Nanobody substitutions against a JAB domain-containing protein

The target is a JAB domain-containing protein, possibly a single domain of it. The binding site is a leucine-rich helix with its neighbouring loops and strands.

Target sequence: MKLIDTPIKLNFLKLITRLSLLNNCEICGLGVKNSLFFLKNIAPDKKTGFLVDPIDYFGIFNKSKIDFCFHSHPEGSCNPSSMDIEMSQNALIDFLIFSVRDKKFSLYNPVREETIYFSI

Starting nanobody (VHH): QVQLQESGGGLVQAGGSLRLSCAAAGRPITELFIGWFRQAPGKEREFVGTMGDDGGETYYADSVKGRFIISRDNAKNTVYLQMNSLKPEDTAVYYCAAIDDDDDVPNVEPYWGQGTQVTVSS

Predicted structure:
């Protein structure tokens, strides 16, 4: 039985899963209340890195509280990298990570410094 | 087996409109999760937009939101991408892709179309 008690809507998790499987590369963006914003990953190494355009981030951040940041790992586990943890802690934003390989999520909370793992 | 074929690409002036079609064969599109992607020269393929269930929610890349509209015609087994207010940076090969819309399919292999070229002149 999957544990679904997370602050993130099941529809969002399904969408991230399906798009990550379709694209077979990184899907990334921001979750804001009842919306997802799919953004371009501009990291130098998109297989292991995640970076959004500051202009896109700034436009969203100034208008709304960001609930979580999300990205997918096409070939790796959903474990948050040291860079993911650092970025999450600096922004105080939860990081949701999906592993295409393992079809599994992690959610890193920077305040509690905890990662939960789940599938849908 | 699912086969996807995009059509409707071409050359269009900036500010113009174009409608792309993704015709599916082998399965009804109501059983598929279908998305649009594009690849510009020298760039990696990027997400454009998707439509979920039977006329459900649509989601778009931020760069096309408000300009592009996804719709479908179940009788023709076809998904459409209406592209309005086109810009030169929309120039790309556009692809549709599909996976089985089953909640618990552990080994999903996507189906891809061949792509259709869209060129937006300034």
């Amino acid at each position: 039985m999957k544990l679904i008690d997370t602050p993130i809507k099941l529809n969002f998790l399904k969408l991230i899963t399906r798009l990550s499987l379709l694209n077979n590369c990184e899907i990334c963006g921001l979750g804001v209340k009842n919306s997802l914003f799919f953004l371009k990953n501009i990291a130098p190494d998109k297989k292991t890195g995640f970076l959004v355009d500051p202009i896109d981030y700034f436009g969203i951040f100034n208008k709304s509280k960001i609930d979580f940041c999300f990205h997918s790992h096409p070939e790796g586990s959903c474990n948050p990298s040291s860079m993911d943890i650092e970025m999450s802690q600096n922004a105080l934003i939860d990081f949701l990570i999906f592993s295409v390989r393992d079809k599994k999520f992690s959610l890193y909370n920077p305040v509690r410094e905890e990662t939960i793992y789940f599938s849908i | 087996q699912v086969q996807l074929q995009e059509s409707g690409g071409g050359l269009v002036q900036a500010g113009g409109s174009l409608r792309l079609s993704c015709a599916a064969a082998g399965r009804p599109i109501t059983e598929l999760f279908i998305g649009w992607f594009r690849q510009a020269p020298g760039k990696e393929r990027e997400f454009v937009g998707t439509m979920g269930d039977d006329g459900g929610e649509t989601y778009y890349a931020d760069s096309v939101k408000g300009r592009f509209i996804i719709s479908r015609d179940n009788a023709k087994n076809t998904v459409y991408l209406q592209m309005n207010s086109l810009k030169p940076e929309d120039t790309a090969v556009y692809y549709c892709a599909a996976i089985d819309d089953d909640d618990d399919v552990p080994n999903v292999e996507p189906y891809w179309g061949q792509g259709t070229q869209v060129t937006v002149s300034s």

All structures and binding changes here are computed predictions, not measurements. Numbering runs sequentially along each chain, not by an antibody scheme, and every substitution is in the binder.

At the start, target Leu15, Leu19, Leu21 and Leu22 offer a hydrophobic surface, with target Arg18 placing a positive charge among them. The binder covers this helix with its CDR loops and framework, while binder Asp62 makes a backbone-to-backbone hydrogen bond with target Phe38 on a nearby strand.

1. The first mutant is p.Ala98Met/p.Ile99Asp/p.Asp103Tyr, all in CDR3. Binder Ala98 grazes target Leu22, Ile99 rests on target Arg18, Leu21 and Leu22, and Asp103 forms a salt bridge with target Arg18. Against the target, the combination makes for a worse predicted binder than the start. No reliable bound arrangement emerges. A carboxylate against leucines is a plausible cost, as is losing the salt bridge, but the effects cannot be separated.

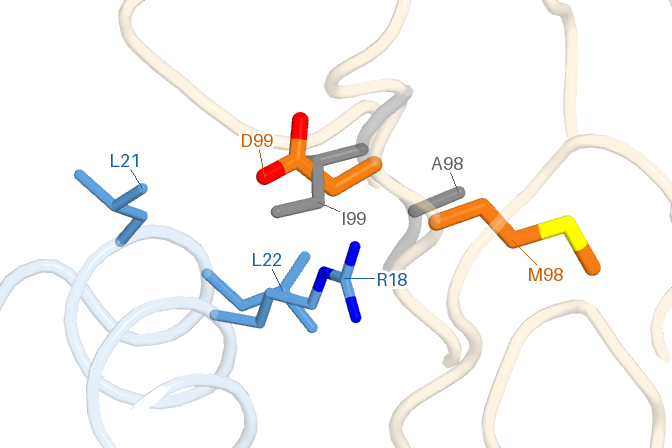
Binder p.Ile99Asp/p.Ala98Met is laid onto the earlier design's pose by target Arg18, Leu21 and Leu22, with old side chains gray, new ones orange and target residues blue. Dashes in these pictures mark polar contacts in a single prediction; some don't hold up in repeat predictions, and the text doesn't count them.

2. In p.Tyr59Trp/p.Asp103Val/p.Asp104Glu, the replaced CDR2 tyrosine lies against target Leu15 and Phe38. Binder Asp103 pairs with target Arg18, and binder Asp104 has no lasting partner. The mutant is predicted to bind less tightly than the starting design. Its placement is uncertain; the larger indole may fit poorly, and valine cannot form an ion pair.

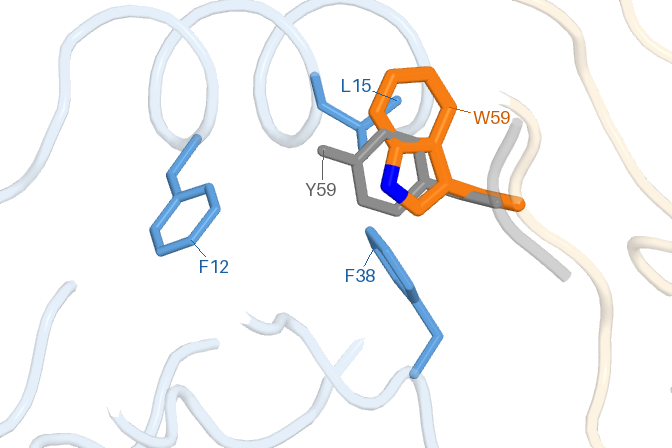
Binder p.Tyr59Trp is shown with target Phe12, Leu15 and Phe38.

3. Mutant p.Tyr59Phe/p.Asp103Ser alters the same ring on target Leu15 and Phe38 and the same partner of target Arg18. Introduced into the binder, the pair compromises predicted affinity. The complex cannot be modelled with confidence. Phenylalanine keeps the ring, which casts suspicion on the lost charge, although the tyrosine hydroxyl could also matter.

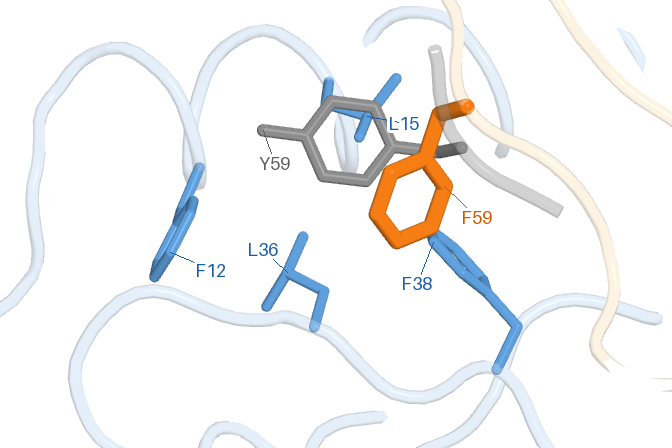
Binder p.Tyr59Phe appears beside target Phe12, Leu15, Leu36 and Phe38.

4. Next, p.Tyr59Val/p.Asp103Asn shrinks the side chain on target Leu15 and Phe38 and turns the acid facing target Arg18 into an amide. With both present, the binder's hold is expected to loosen. No dependable pose results. Asparagine keeps aspartate's shape without its charge, so the salt bridge may matter in the starting design, but the missing ring is an equally possible cause.

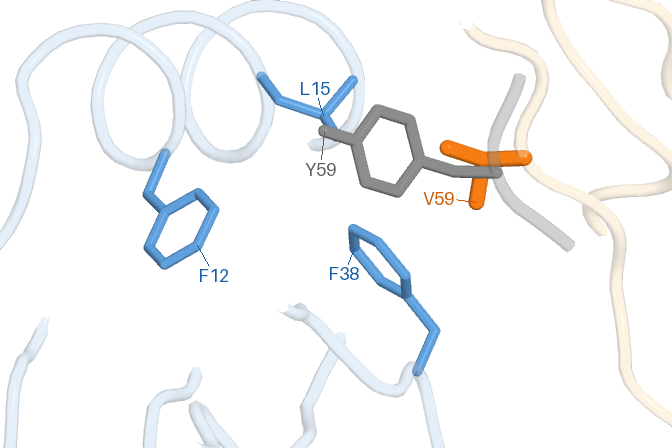
Binder p.Tyr59Val is drawn with target Phe12, Leu15 and Phe38.

5. Mutant p.Phe33Asp/p.Gly35Phe changes CDR1, where binder Phe33 covers target Leu15, Arg18, Leu19 and Leu22, and binder Gly35 just reaches target Leu22. With these in place, predicted binding falls. The new contacts are unresolved. Aspartate probably suits the leucines poorly, and a ring may not fit where glycine sits.

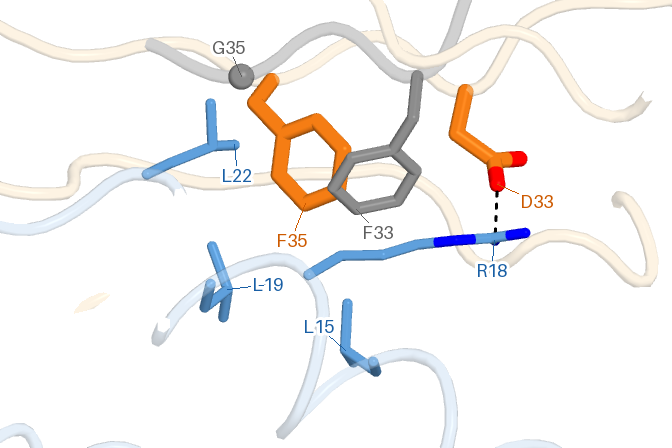
Binder p.Phe33Asp/p.Gly35Phe is shown with target Leu15, Arg18, Leu19 and Leu22.

6. In p.Gly35Leu/p.Ile99Leu, leucines replace the glycine skimming target Leu22 and the isoleucine on target Arg18, Leu21 and Leu22. This makes for a worse binder in the prediction, and the start remains the best design so far. There is no trustworthy pose to inspect. Both new side chains are hydrophobic, which suggests a problem of size or shape.

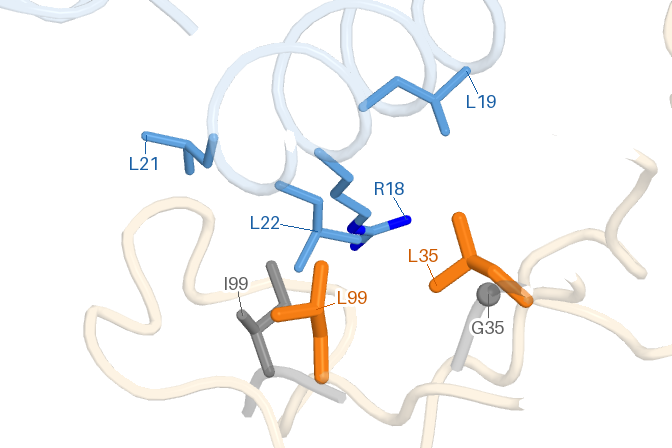
Binder p.Ile99Leu/p.Gly35Leu appears with target Arg18, Leu19, Leu21 and Leu22.

7. Mutant p.Asp101Leu/p.Pro110Lys replaces a CDR3 acid paired with target Arg18 and a proline resting on target Leu22. The modelled complex binds more tightly than the starting one, and both substitutions carry forward. Binder Lys110 lies along target Leu21 and Leu22 and hydrogen-bonds to the Leu21 backbone, while binder Leu101 only brushes target Arg18. Binder Glu44 and Ala97 gain contact with target Cys25 and Leu22, respectively. Lysine plausibly suits this spot by offering a hydrocarbon stem to the leucines and a donor to the backbone, though its contribution is not isolated.

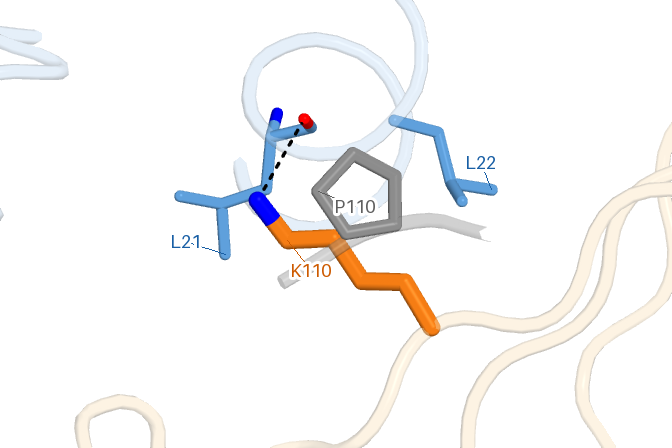
Binder p.Pro110Lys is drawn beside target Leu21 and Leu22.

8. Mutant p.Gly35Pro/p.Asp100Glu changes two residues with no persistent target contact in the best design so far. Together they give improved predicted affinity, and both are kept. Binder Pro35 now sits against target Leu19 and Leu22, while binder Glu100 still lacks a steady partner. The compact proline ring may fill a small hydrophobic gap, although an indirect effect of the glutamate remains possible.

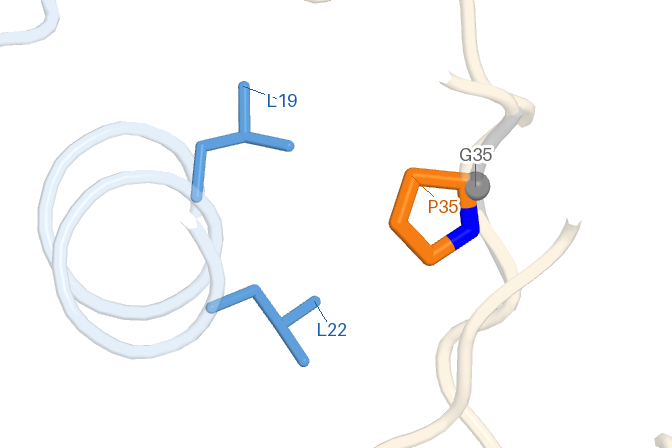
Binder p.Gly35Pro is shown with target Leu19 and Leu22.

9. In p.Phe33Leu/p.Val105Ile, the old phenylalanine spans target Leu15, Arg18, Leu19 and Leu22, and the CDR3 valine has no regular contact. With both substitutions present, the binder's grip is expected to stay about the same, and neither is kept. Binder Leu33 retains only target Leu15 and Arg18, but binder Ile105 reaches target Lys14, Thr17, Arg18 and Ile120. Binder Tyr59 also gains packing with target Leu36 and Phe38, as does binder Leu101 with target Arg18. These gains may offset the reduced coverage of the leucines.

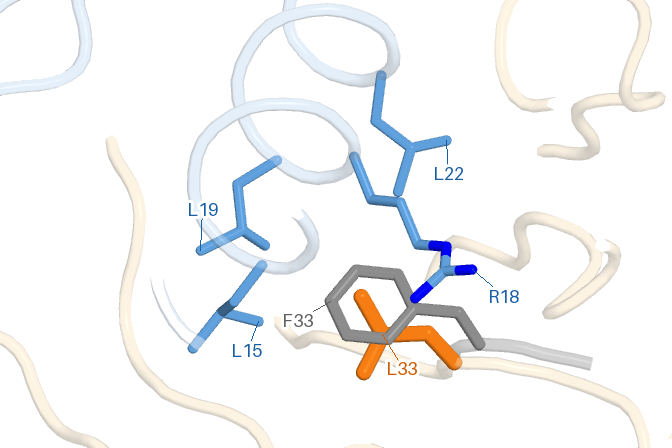
Binder p.Phe33Leu appears with target Leu15, Arg18, Leu19 and Leu22.

10. Mutant p.Asp103Tyr/p.Val108Trp puts aromatics into CDR3, where binder Asp103 now only grazes target Lys14 and binder Val108 skims target Leu21. With the pair in place, computed binding falls. Binder Tyr103 meets target Thr17 and Ile120, and binder Trp108 meets target Thr17 and Leu21. The added contacts do not explain the decline.

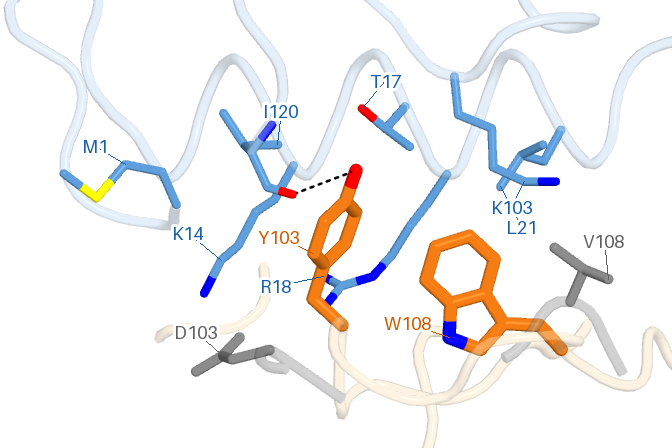
Binder p.Asp103Tyr/p.Val108Trp is drawn among target residues including Lys14, Thr17, Leu21 and Ile120.

11. In p.Thr30Ser/p.Leu101Lys/p.Pro106Asn, the old threonine has no stable contact, the leucine brushes target Arg18, and the proline leans on target Lys103. The set makes for a better predicted binder and carries forward. Binder Lys101 makes a backbone hydrogen bond to target Arg18, binder Asn106 scarcely reaches target Lys103, and binder Ser30 stays unengaged. Binder Tyr59 gains contact with target Phe38, while binder Phe33 loses target Leu22. The hydrogen bond may help, but since it involves backbone, it could reflect loop positioning more than lysine's charge.

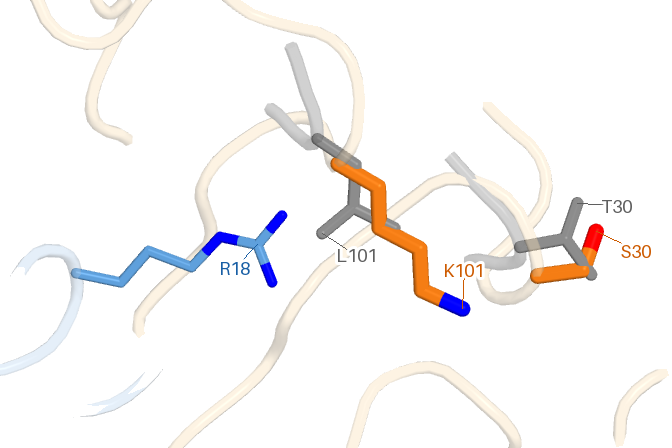
Binder p.Leu101Lys/p.Thr30Ser is shown with target Arg18.

12. Mutant p.Asp53Trp/p.Tyr59Trp changes CDR2, where binder Asp53 now forms a salt bridge with target Arg18 and binder Tyr59 lies on target Leu15, Leu36 and Phe38. The complex is predicted to bind less tightly than that of the best design so far. Binder Trp53 rests against target Lys14 and Arg18, and binder Trp59 leaves target Phe38, touching target Phe12, Leu15, Ser35 and Leu36. Binder Lys101 loses its hydrogen bond, and binder Lys110 its packing on target Leu21. Extra aromatic surface apparently fails to repay these losses and the missing ion pair.

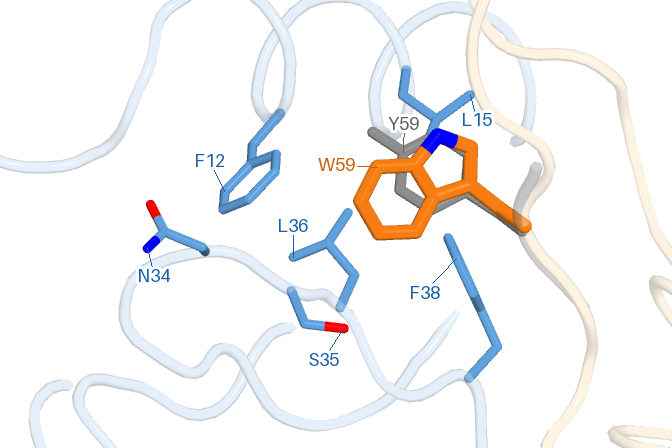
Binder p.Tyr59Trp appears with target Phe12, Leu15, Asn34, Ser35, Leu36 and Phe38.

13. Mutant p.Asp53Tyr/p.Val105Pro replaces the same partner of target Arg18 and a valine now resting on target Thr17. Introduced together, they compromise modelled affinity. Binder Pro105 keeps the threonine contact, and binder Tyr53 lies against target Lys14 and Arg18. Binder Asp54 gains a hydrogen bond to target Asn11, but binder Lys101 loses its own to target Arg18. Both aromatic replacements at position 53 thus accompany lost polar bonds to the arginine, suggesting a preference for the acid.

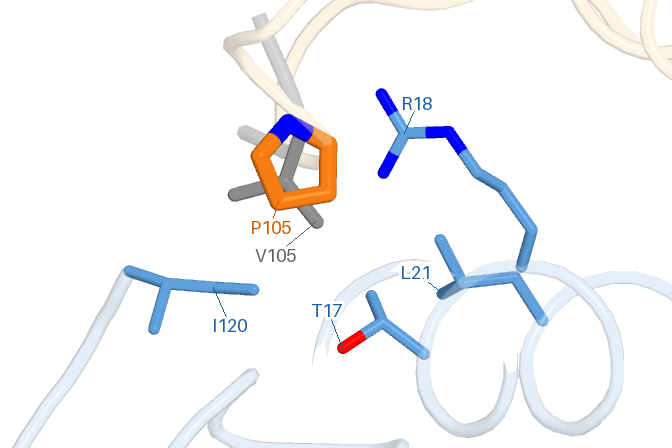
Binder p.Val105Pro is drawn with target Thr17, Arg18, Leu21 and Ile120.

14. In p.Ile99Arg/p.Lys110Asn, the old isoleucine touches target Arg18 and Leu22, and the lysine lies along target Leu21 and Leu22, bonding to the Leu21 backbone. Provided both are substituted, the binder's hold is expected to remain roughly level; the mutant is not kept. Binder Asn110 preserves the hydrogen bond, and binder Arg99 covers target Arg18, Leu21 and Leu22, probably using its aliphatic stem. Gains include a salt bridge from binder Asp103 to target Lys14, while binder Arg45 and Lys101 lose hydrogen bonds to target Leu22 and Arg18. These changes may cancel.

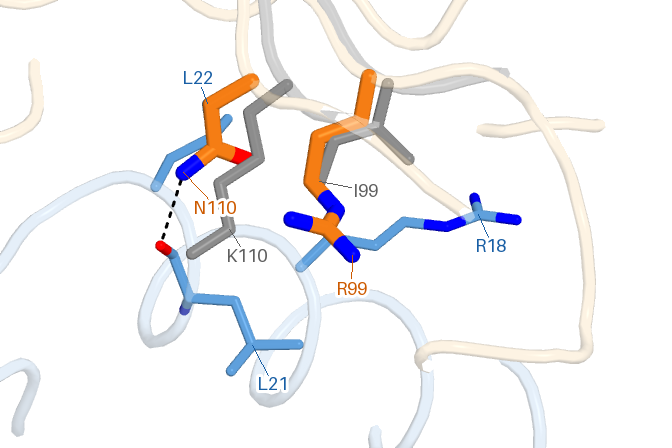
Binder p.Ile99Arg/p.Lys110Asn is shown with target Arg18, Leu21 and Leu22.

15. Mutant p.Pro35Gly/p.Ile99Glu/p.Asn106Pro replaces the proline on target Leu19 and Leu22, the isoleucine on target Arg18 and Leu22, and the asparagine grazing target Lys103. With these in place, predicted binding falls sharply. No convincing pose is found. Removing the proline ring and bringing an acid to the leucines may both undermine packing around target Leu22.

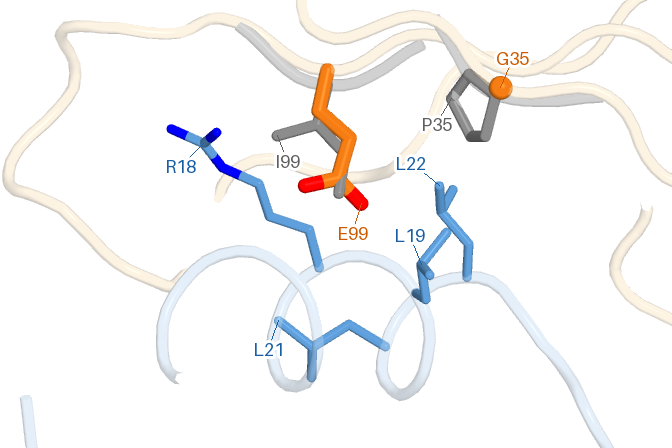
Binder p.Ile99Glu/p.Pro35Gly is laid onto the earlier design's pose beside target Arg18, Leu19, Leu21 and Leu22.

16. In p.Tyr59Val/p.Asn106Ser, the old tyrosine contacts target Leu15, Leu36 and Phe38, and the asparagine lightly meets target Lys103. The pair makes for a far worse predicted binder. Binder Ser106 keeps that faint contact, but binder Val59 no longer reaches target Leu36. Binder Asp62 loses its backbone bond to target Phe38 and its packing on target Leu39, and binder Arg45 loses its bond to the target Leu22 backbone. The tyrosine may therefore help seat the framework, although it is not changed alone.

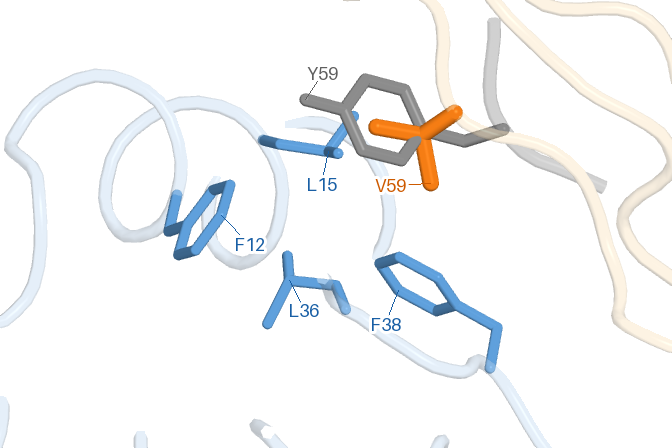
Binder p.Tyr59Val appears with target Phe12, Leu15, Leu36 and Phe38.

17. Mutant p.Pro35Val/p.Ile99His/p.Asn106Gly changes the proline and isoleucine that share target Leu22, plus the asparagine near target Lys103. It is predicted to bind far less tightly than the best design so far. Binder Val35 and His99 keep their predecessors' partners, and binder Gly106 skims target Leu21 and Lys103. Despite some added packing elsewhere, binder Arg45 and Lys101 lose their hydrogen bonds, and binder Glu44 moves from target Cys25 to Lys46. Altered shapes at the centre may shift how the whole binder sits.

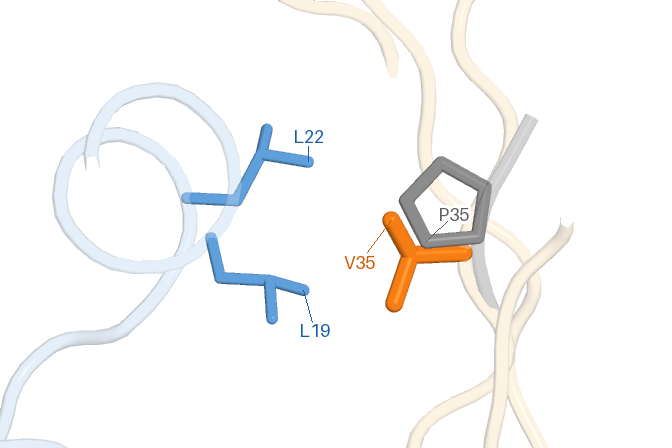
Binder p.Pro35Val is drawn beside target Leu19 and Leu22.

18. Mutant p.Pro35Arg/p.Ile99Val/p.Asn106Tyr replaces the same residues, which face target Leu19 and Leu22, target Arg18 and Leu22, and target Lys103, respectively. Introduced into the binder, the set severely compromises predicted affinity. The bound geometry is uncertain. A long, charged arginine in proline's small hydrophobic space is a likely cause, though the other substitutions may contribute.

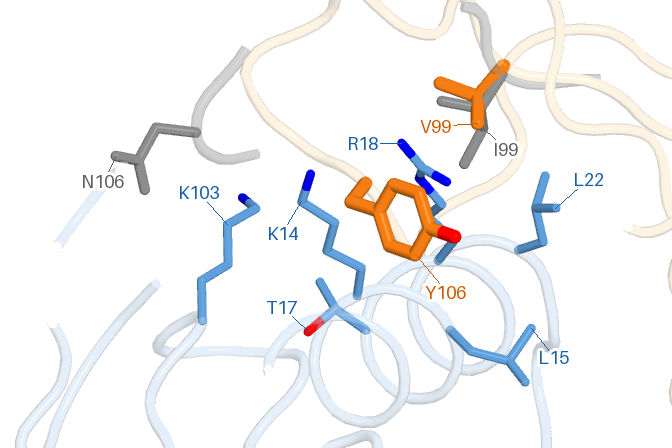
Binder p.Asn106Tyr/p.Ile99Val is laid onto the earlier design's pose with target Lys14, Leu15, Thr17, Arg18, Leu22 and Lys103.

The best design overall is mutant 11, which differs from the start by p.Thr30Ser/p.Gly35Pro/p.Asp100Glu/p.Asp101Lys/p.Pro106Asn/p.Pro110Lys. Its predicted binding is far better than the starting design's, and its interface is modelled with moderate confidence.

Final sequence: QVQLQESGGGLVQAGGSLRLSCAAAGRPISELFIPWFRQAPGKEREFVGTMGDDGGETYYADSVKGRFIISRDNAKNTVYLQMNSLKPEDTAVYYCAAIEKDDDVNNVEKYWGQGTQVTVSS

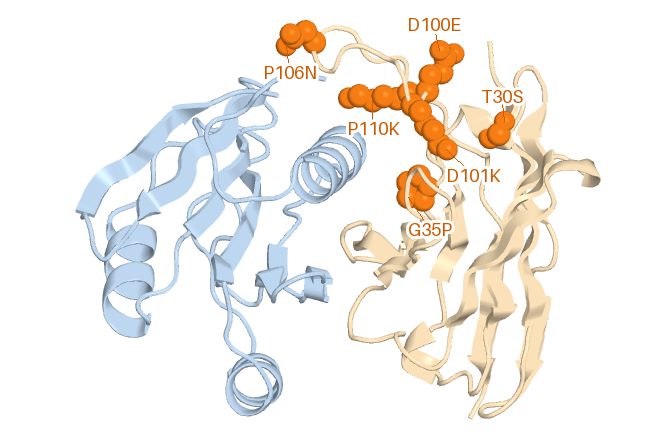
The whole final complex shows the target in pale blue and the binder in pale orange, with side chains that differ from the start as orange spheres.

The predictions favor close hydrophobic packing around target Leu19 and Leu22, supplied by binder Phe33, Pro35, Phe37, Phe47, Ala97, Ile99 and Trp112. Within the binder, they favor compact proline at 35, isoleucine or another side chain with an aliphatic stretch at 99, and tyrosine at 59, bridging the target's helix and strand. Polar anchors surround this core: an acid at binder 53 and a backbone bond at 101 for target Arg18, a hydrogen-bond donor at binder 110 for the target Leu21 backbone, and binder Arg45 and Asp62 for the backbones of target Leu22 and Phe38.

They disfavor acids at binder 33 or 99, bulky or branched residues at 35, aromatics at 53, and replacement of binder Tyr59 or Asp103, although the final contacts do not explain the last. Because every mutant combines substitutions, each positional preference remains an inference.